Designing a minibinder against an alpha/beta hydrolase from Hyphomicrobiales

The binder covers a patch of this alpha/beta hydrolase where a helix lies beside an exposed strand, with loops at the rim. The surface is largely nonpolar, with some polar and charged side chains.

Target sequence: MPEYTDENGFLHRDLAFSYRLFRPADASGECLFVLHGSGVDETTLMPLARQIAPRATLVAARGRIAQEDGFRWFERITPTRFEQESILTETAAFAAFVAEAAKRHTFDLARATFLGYSNGANLVSSLMLLHPGLVERAALLRPMPVLDEVPATDLTGTKALIIAGAADVTYAPFAPALVTLLSRHGAEIDARIVPSGHEFGDPDAAIVRQWLAASDA

Starting binder, 88 residues: MLTAEDLEAIFRTFDRIEDGIEAIFEVAARWAAKFAVTRYNIKDSDGVYVVDFSWDGGEATITVDLEARTATVEHDGRTSTKPLDELE

This is the structural model for those sequences.
């Protein structure tokens, strides 16, 4: 298939979100949904994703809101305040996209993990809270809570890894609130701190890879 | 190691911040920077927050009781409790 010849996969535009699909030669049947940060595109996390899950089929989605030369997942008011209707609209659209992609490409969502960075991590946490049961496993890099109103929801059976950056002075202070929020709703949370700022890198990759291996046991 | 100065800085943070989650939030960030904390866990019940911090070679527990307005730090088998309204 032409869409599997590129290291980043072929760009598909046949669903509500544009996405790249990458299937490694020795695919395990696991799937990794990959959600990029603000102002970039769906390719930017793919090297990290291949490093942490080299046998997973990657679904790297693109946010639908233009920002500079790239994209974001929902509208921003300030660096730490977000337009609530945009979050609700885009989260619902992404939930539908996940279901449609799984049907089209025959993904087993019980074997899926969601990897998000910054704005992408915040869409994943919104997906968990607004559409419980869809996300069974999530790795959230540099997240913060973004919903002004959180619905009554049950996250029993959901596992999440949350990685804050110790030098991420703007966003790291919000990570404990997200940990508490998800835990109160029943999620099993593994909360980590790396010495980095907002940027992700090798320390994050190592932690996520180890966490995924432990979760398979 | 936790010093008396470290404990004073922690208590001043809680005295300044009235929301327990926001206070834990700020302490976790400051602790991570000072002690190279790599992992933490937060449990809460009825306005009591128990936060475990761990790093290479160490661990500490902070218990914040927002109703009693006290903070307790446990480290190296020692326990220190202070009212949140005091600066020392």
């Amino acid at each position: 298939m032409p869409e599997y010849t590129d290291e980043n996969g072929f760009l598909h535009r046949d669903l509500a979100f544009s996405y790249r699909l990458f299937r490694p030669a020795d695919a395990s049947g696991e799937c990794l949904f990959v959600l990029h940060g603000s102002g970039v595109d769906e390719t930017t996390l793919m090297p990290l994703a291949r490093q942490i899950a080299p046998r997973a089929t990657l679904v790297a989605a693109r946010g639908r809101i233009a920002q500079e030369d790239g994209f974001r997942w929902f509208e921003r008011i300030t660096p730490t305040r977000f337009e609530q209707e945009s979050i609700l609209t885009e989260t619902a659209a992404f939930a539908a996209f996940v279901a449609e992609a799984a049907k089209r490409h025959t993904f087993d969502l019980a074997r899926a993990t969601f990897l998000g960075y910054s704005n992408g991590a915040n869409l994943v946490s919104s997906l968990m809270l607004l559409h419980p049961g869809l996300v069974e496993r999530a790795a959230l890099l540099r997240p913060m809570p973004v919903l002004d109103e959180v619905p009554a929801t049950d996250l029993t059976g959901t596992k999440a890894l949350i990685i804050a950056g110790a030098a991420d002075v703007t966003y790291a202070p919000f990570a404990p609130a997200l940990v508490t929020l998800l835990s109160r709703h029943g999620a099993e949370i593994d909360a980590r701190i790396v010495p980095s700022g907002h940027e992700f890198g090798d320390p994050d990759a190592a932690i996520v890879r180890q966490w995924l291996a432990a979760s398979d046991a | 190691m936790l010093t008396a100065e470290d404990l004073e800085a922690i208590f001043r943070t809680f005295d300044r911040i009235e929301d327990g989650i926001e206070a834990i939030f700020e302490v976790a960030a400051r602790w991570a920077a000072k002690f190279a904390v790599t992992r933490y866990n937060i449990k809460d019940s009825d306005g009591v927050y128990v936060v475990d911090f761990s790093w290479d070679g160490g661990e500490a527990t902070i218990t914040v009781d927002l109703e009693a307005r006290t903070a307790t730090v446990e480290h190296d088998g020692r326990t220190s409790t202070k009212p949140l309204d005091e600066l020392e």

The binder's second helix lies over the target around P176. Its first strand pairs with the target's strand, through backbone hydrogen bonds from T38 to I193 and from Y40 to A191. Below, residues numbered above 88 are the target's and all others are the binder's. Every structure and every effect on binding described here is predicted by computation, not measured. Each round mutates the current lead, initially the starting binder, and is compared with it.

Round 1. A28I+I42V performs on a par with the starting binder in silico. In the binder's helix, I28 reaches the target's I193, where alanine makes no lasting contact. On the strand, I42 rests against P176, but the shorter valine only grazes P176 and T180. A gain and a loss may cancel, and neither mutation is kept.

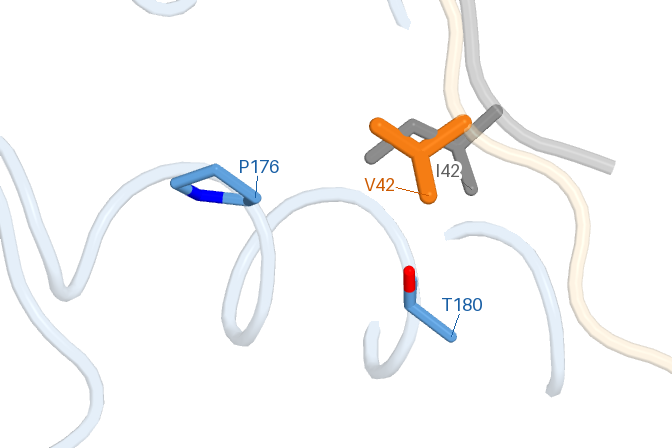
I42V beside the target's P176 and T180, with the old side chain gray, the new one orange and target residues blue. Dashes in these pictures mark polar contacts in a single prediction; the text counts only contacts that most of the models share.

Round 2. A32Q makes no appreciable difference in silico. This helix alanine brushes the target's A166 and I193. Glutamine settles more fully against I193, but the binder's I21 loses contact with A177. The lead is unchanged.

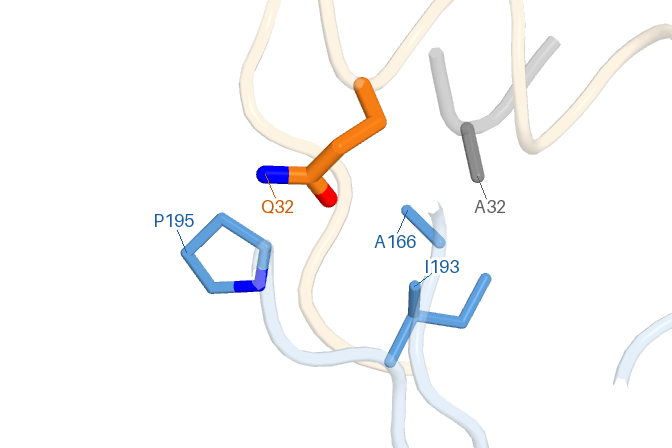
A32Q with the target's A166, I193 and P195.

Round 3. T38V outperforms the starting binder in silico by a wide margin. Both residues make the same backbone hydrogen bond to the target's I193, so the gain is not a new bond at this strand position. Valine keeps threonine's branched shape but replaces its hydroxyl with a methyl, which plausibly suits the nonpolar surroundings. Nearby, the binder's A28 now meets I193, V37 meets V194 and I42 meets T180. This variant becomes the current lead.

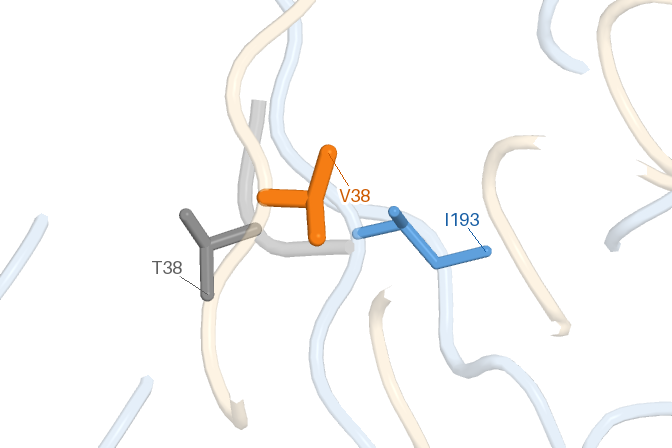
T38V next to the target's I193.

Round 4. I21H outperforms the current lead in silico and is carried forward. Isoleucine at this helix position lies against the target's P176 and A177. Histidine preserves that packing, extends it to T180 and hydrogen bonds to the threonine. A ring with polar nitrogens seems well matched to a nonpolar surface bearing a hydroxyl. The binder's I24 also gains P176 and F25 gains A166, while I42 lets go of T180.

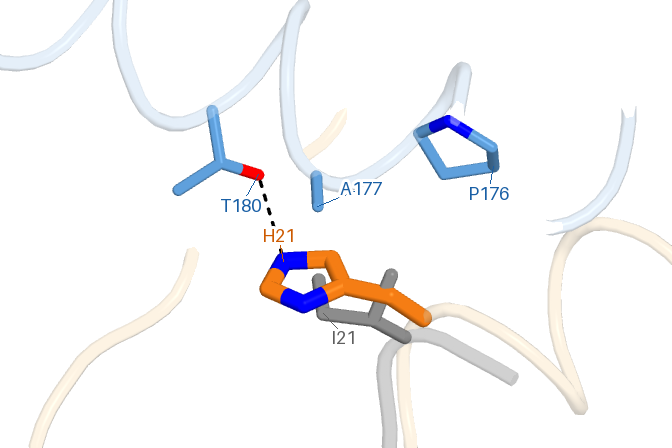
I21H with the target's P176, A177 and T180.

Round 5. With A36G+D44E, the binder outperforms the current lead in silico, and both mutations stay. Loop residue 36 only skims the target near I193 and P195, before and after. On the strand, glutamate keeps aspartate's salt bridge to the target's R184. Glycine may relax the loop, or the longer acid may reach R184 more comfortably, but the contacts neither explain the gain nor assign it to one mutation.

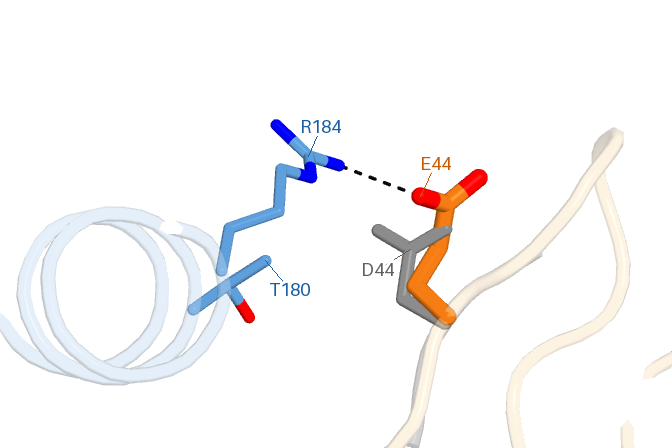
D44E with the target's T180 and R184.

Round 6. H21R+V37M underperforms in silico and is dropped. Arginine still hydrogen bonds to the target's T180, but loses histidine's packing there and brings a positive charge near R184. In the loop, methionine retains valine's contacts with R192 and V194 but not I207. The binder's I24, F25 and I42 also lose contacts, though I42 regains T180. Charge repulsion and looser packing are both plausible causes.

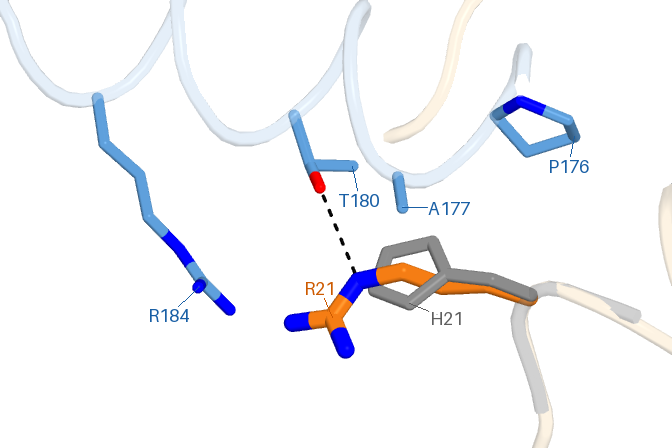
H21R with the target's P176, A177, T180 and R184.

Round 7. The pair F25I+R39M underperforms the current lead in silico. The helix residue F25 spans the target's A166, A172, P173, P176 and I193, and isoleucine falls short of A166. On the strand, methionine still lies against R192 and removes the like-charge pairing with it, but gives up arginine's salt bridge to D190. Either loss could matter, and neither mutation is retained.

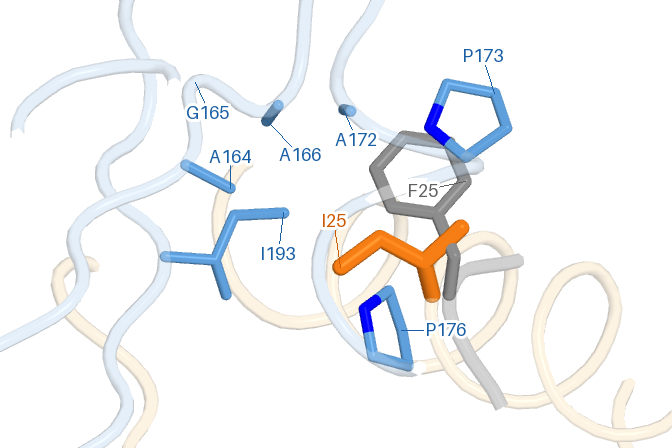
F25I amid the target's A166, A172, P173, P176 and I193.

Round 8. A32Q, now in the updated binder, comes out level with the current lead in silico. Alanine already contacts the target's I193, and glutamine adds A166, V194 and P195. As in round 2, a broader footprint brings no predicted benefit, perhaps because holding a flexible polar side chain against nonpolar groups costs what it gains. A32 stays.

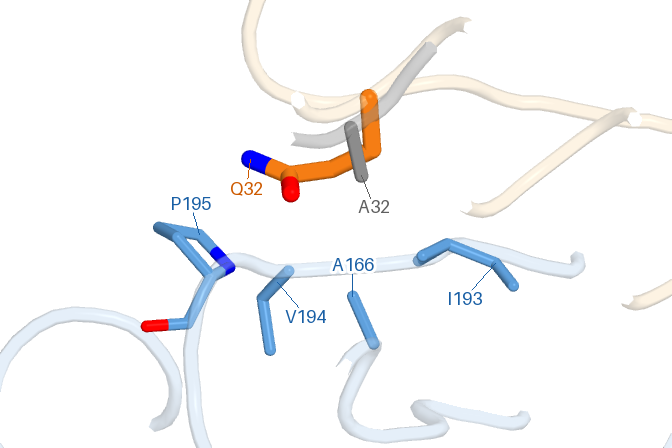
A32Q with the target's A166, I193, V194 and P195.

Round 9. F25I on its own underperforms in silico, so F25 remains. Contact with the target's A166 again disappears, and the binder's I24, V37 and I42 lose P176, V194 and V179, respectively. The aromatic ring apparently fills this site in a way the smaller, branched isoleucine cannot. This mutation could therefore account for round 7, leaving the value of the D190 salt bridge unsettled.

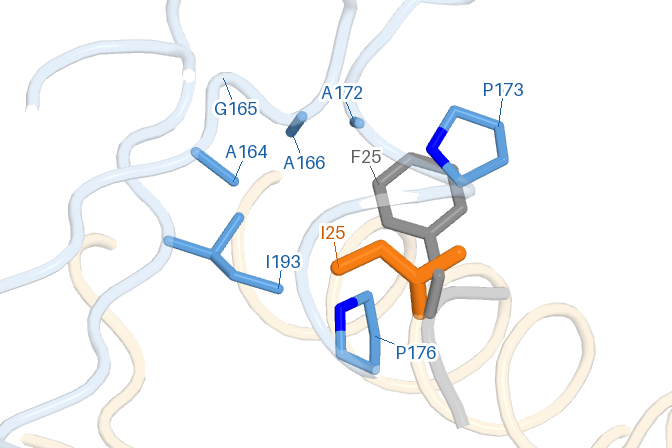
F25I with the target's A166, A172, P173, P176 and I193.

Round 10. A28L ties with the current lead in silico and is not adopted. Leucine contacts the target's I193, as alanine already does. The binder's V38 gains I193, but F25 and A29 slip away from A166, and Y40 from P176. Extra bulk here seems to redistribute the packing without improving it.

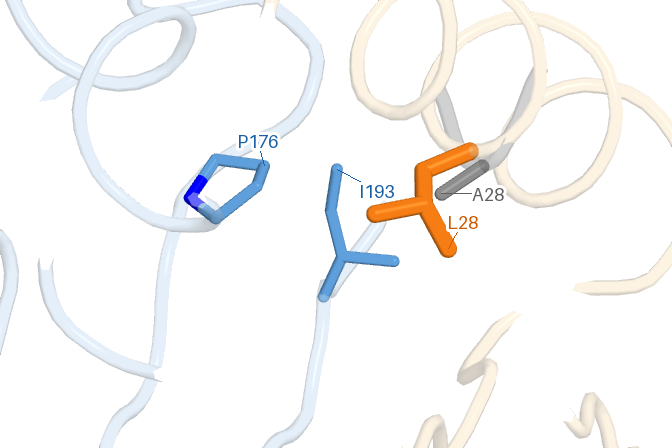
A28L beside the target's P176 and I193.

Round 11. A29Y+V38W underperforms heavily in silico and is discarded. In the helix, tyrosine contacts the target's A166, as alanine does. On the strand, tryptophan keeps the backbone bond to I193 and adds side-chain contact with it. However, the binder's F25 loses A166, P176 and I193. One or both large rings probably crowd the interface and displace F25.

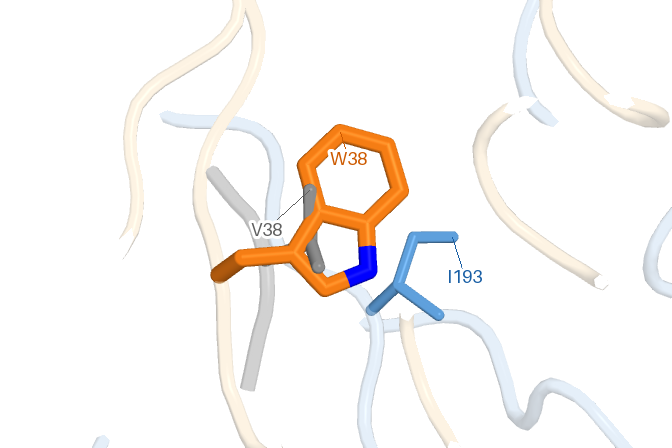
V38W next to the target's I193.

Round 12. F14L+F25Y outperforms the current lead in silico and replaces it. Position 14, in the binder's first helix, has no stable target contact with either residue. Y25 preserves the ring's packing against the target's A172, P173, P176 and I193, while packing against A166 gives way to a hydrogen bond with its backbone. The binder's V38 also gains side-chain contact with I193. The new bond is an attractive explanation, although F14L could contribute indirectly.

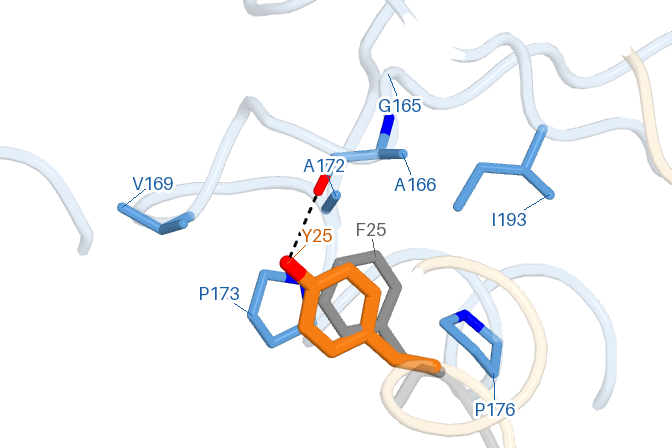
F25Y with the target's A166, A172, P173, P176 and I193.

Round 13. In silico, R39P underperforms the current lead severely, and R39 is kept. Arginine forms a salt bridge with the target's D190 and lies against R192. The proline variant cannot be placed reliably on the target, so its contacts are unknown. Proline lacks both the charge and a backbone NH, and it likely distorts the strand between V38 and Y40, the residues that pair with the target.

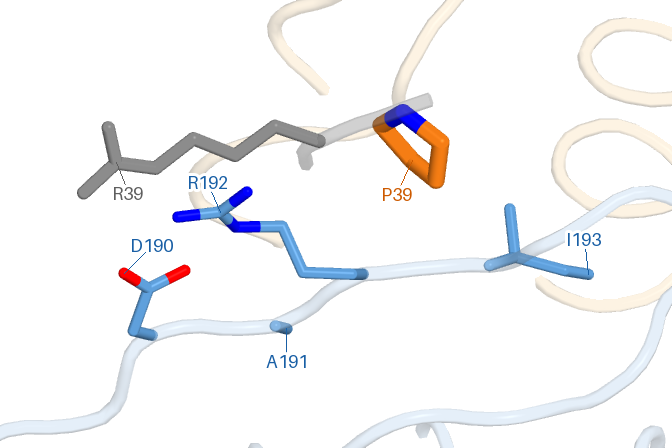
R39P, laid onto the earlier design's pose, with the target's D190, A191, R192 and I193.

Round 14. F11L+H21E underperforms in silico and is set aside. Position 11, in the first helix, has no persistent target contact before or after. Glutamate keeps the contacts with the target's P176 and A177 and a hydrogen bond to T180, but the packing against T180 passes from position 21 to the binder's I42. Together with round 6, this suggests that histidine's shape matters as well as its hydrogen bond, though both rounds include a second mutation.

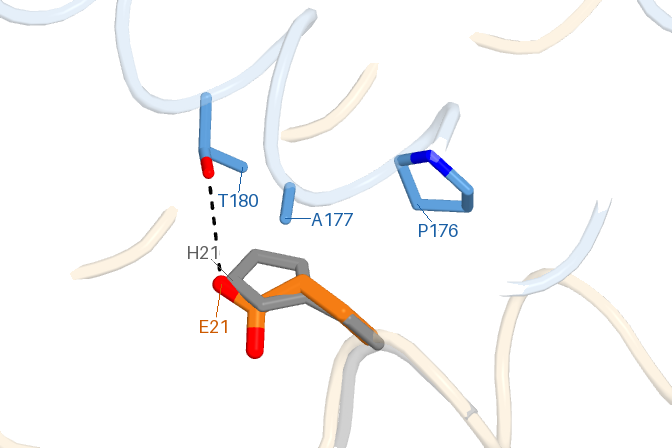
H21E with the target's P176, A177 and T180.

Round 15. V37T+I42V neither outperforms nor underperforms the current lead in silico. In the loop, threonine holds the target's V194 but loses I207. On the strand, V42 trades P176 and V179 for T180, and the binder's Y40 loses R192 and I193. These losses appear tolerable, but neither mutation is carried forward.

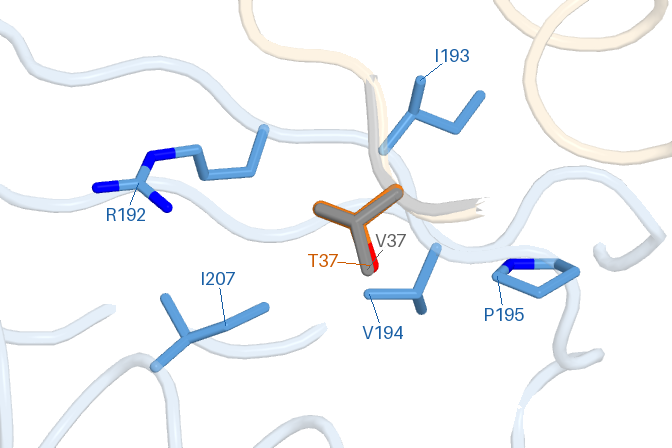
V37T with the target's R192, I193, V194, P195 and I207.

The best design is the lead from round 12, carrying F14L+I21H+F25Y+A36G+T38V+D44E. It far outperforms the starting binder in silico, and its interface is predicted with confidence.

Final binder: MLTAEDLEAIFRTLDRIEDGHEAIYEVAARWAAKFGVVRYNIKESDGVYVVDFSWDGGEATITVDLEARTATVEHDGRTSTKPLDELE

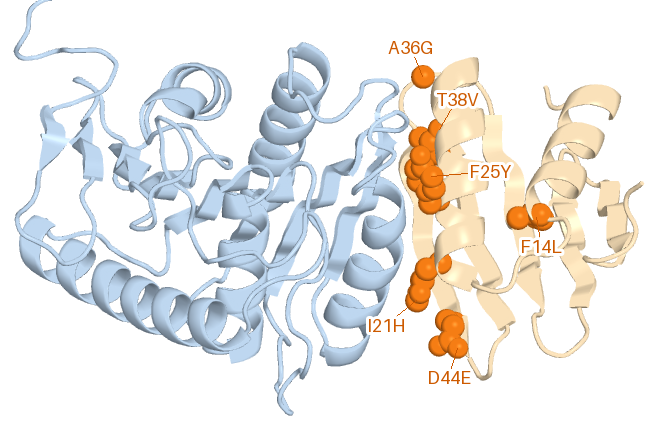
The final complex, with the target pale blue, the binder pale orange and side chains that differ from the start as orange spheres.

For this target, the predictions favor a regular binder strand paired with A191 and I193. Position 38 does best with a compact nonpolar valine, the largest predicted gain from a single mutation. Y40 covers the target's P176, V179 and I193, while R39 and an acid at 44 complement D190 and R184, although neither salt bridge is tested in isolation.

On the helix, the predictions favor histidine at 21, both packing against and hydrogen bonding to the target's T180, and an aromatic ring at 25, with tyrosine able to bond to the backbone of A166. Alanine suffices at 28 and 32, and positions 37 and 42 tolerate conservative changes. The predictions argue against proline at 39, isoleucine at 25, large rings together at 29 and 38 and, more tentatively, long charged side chains at 21.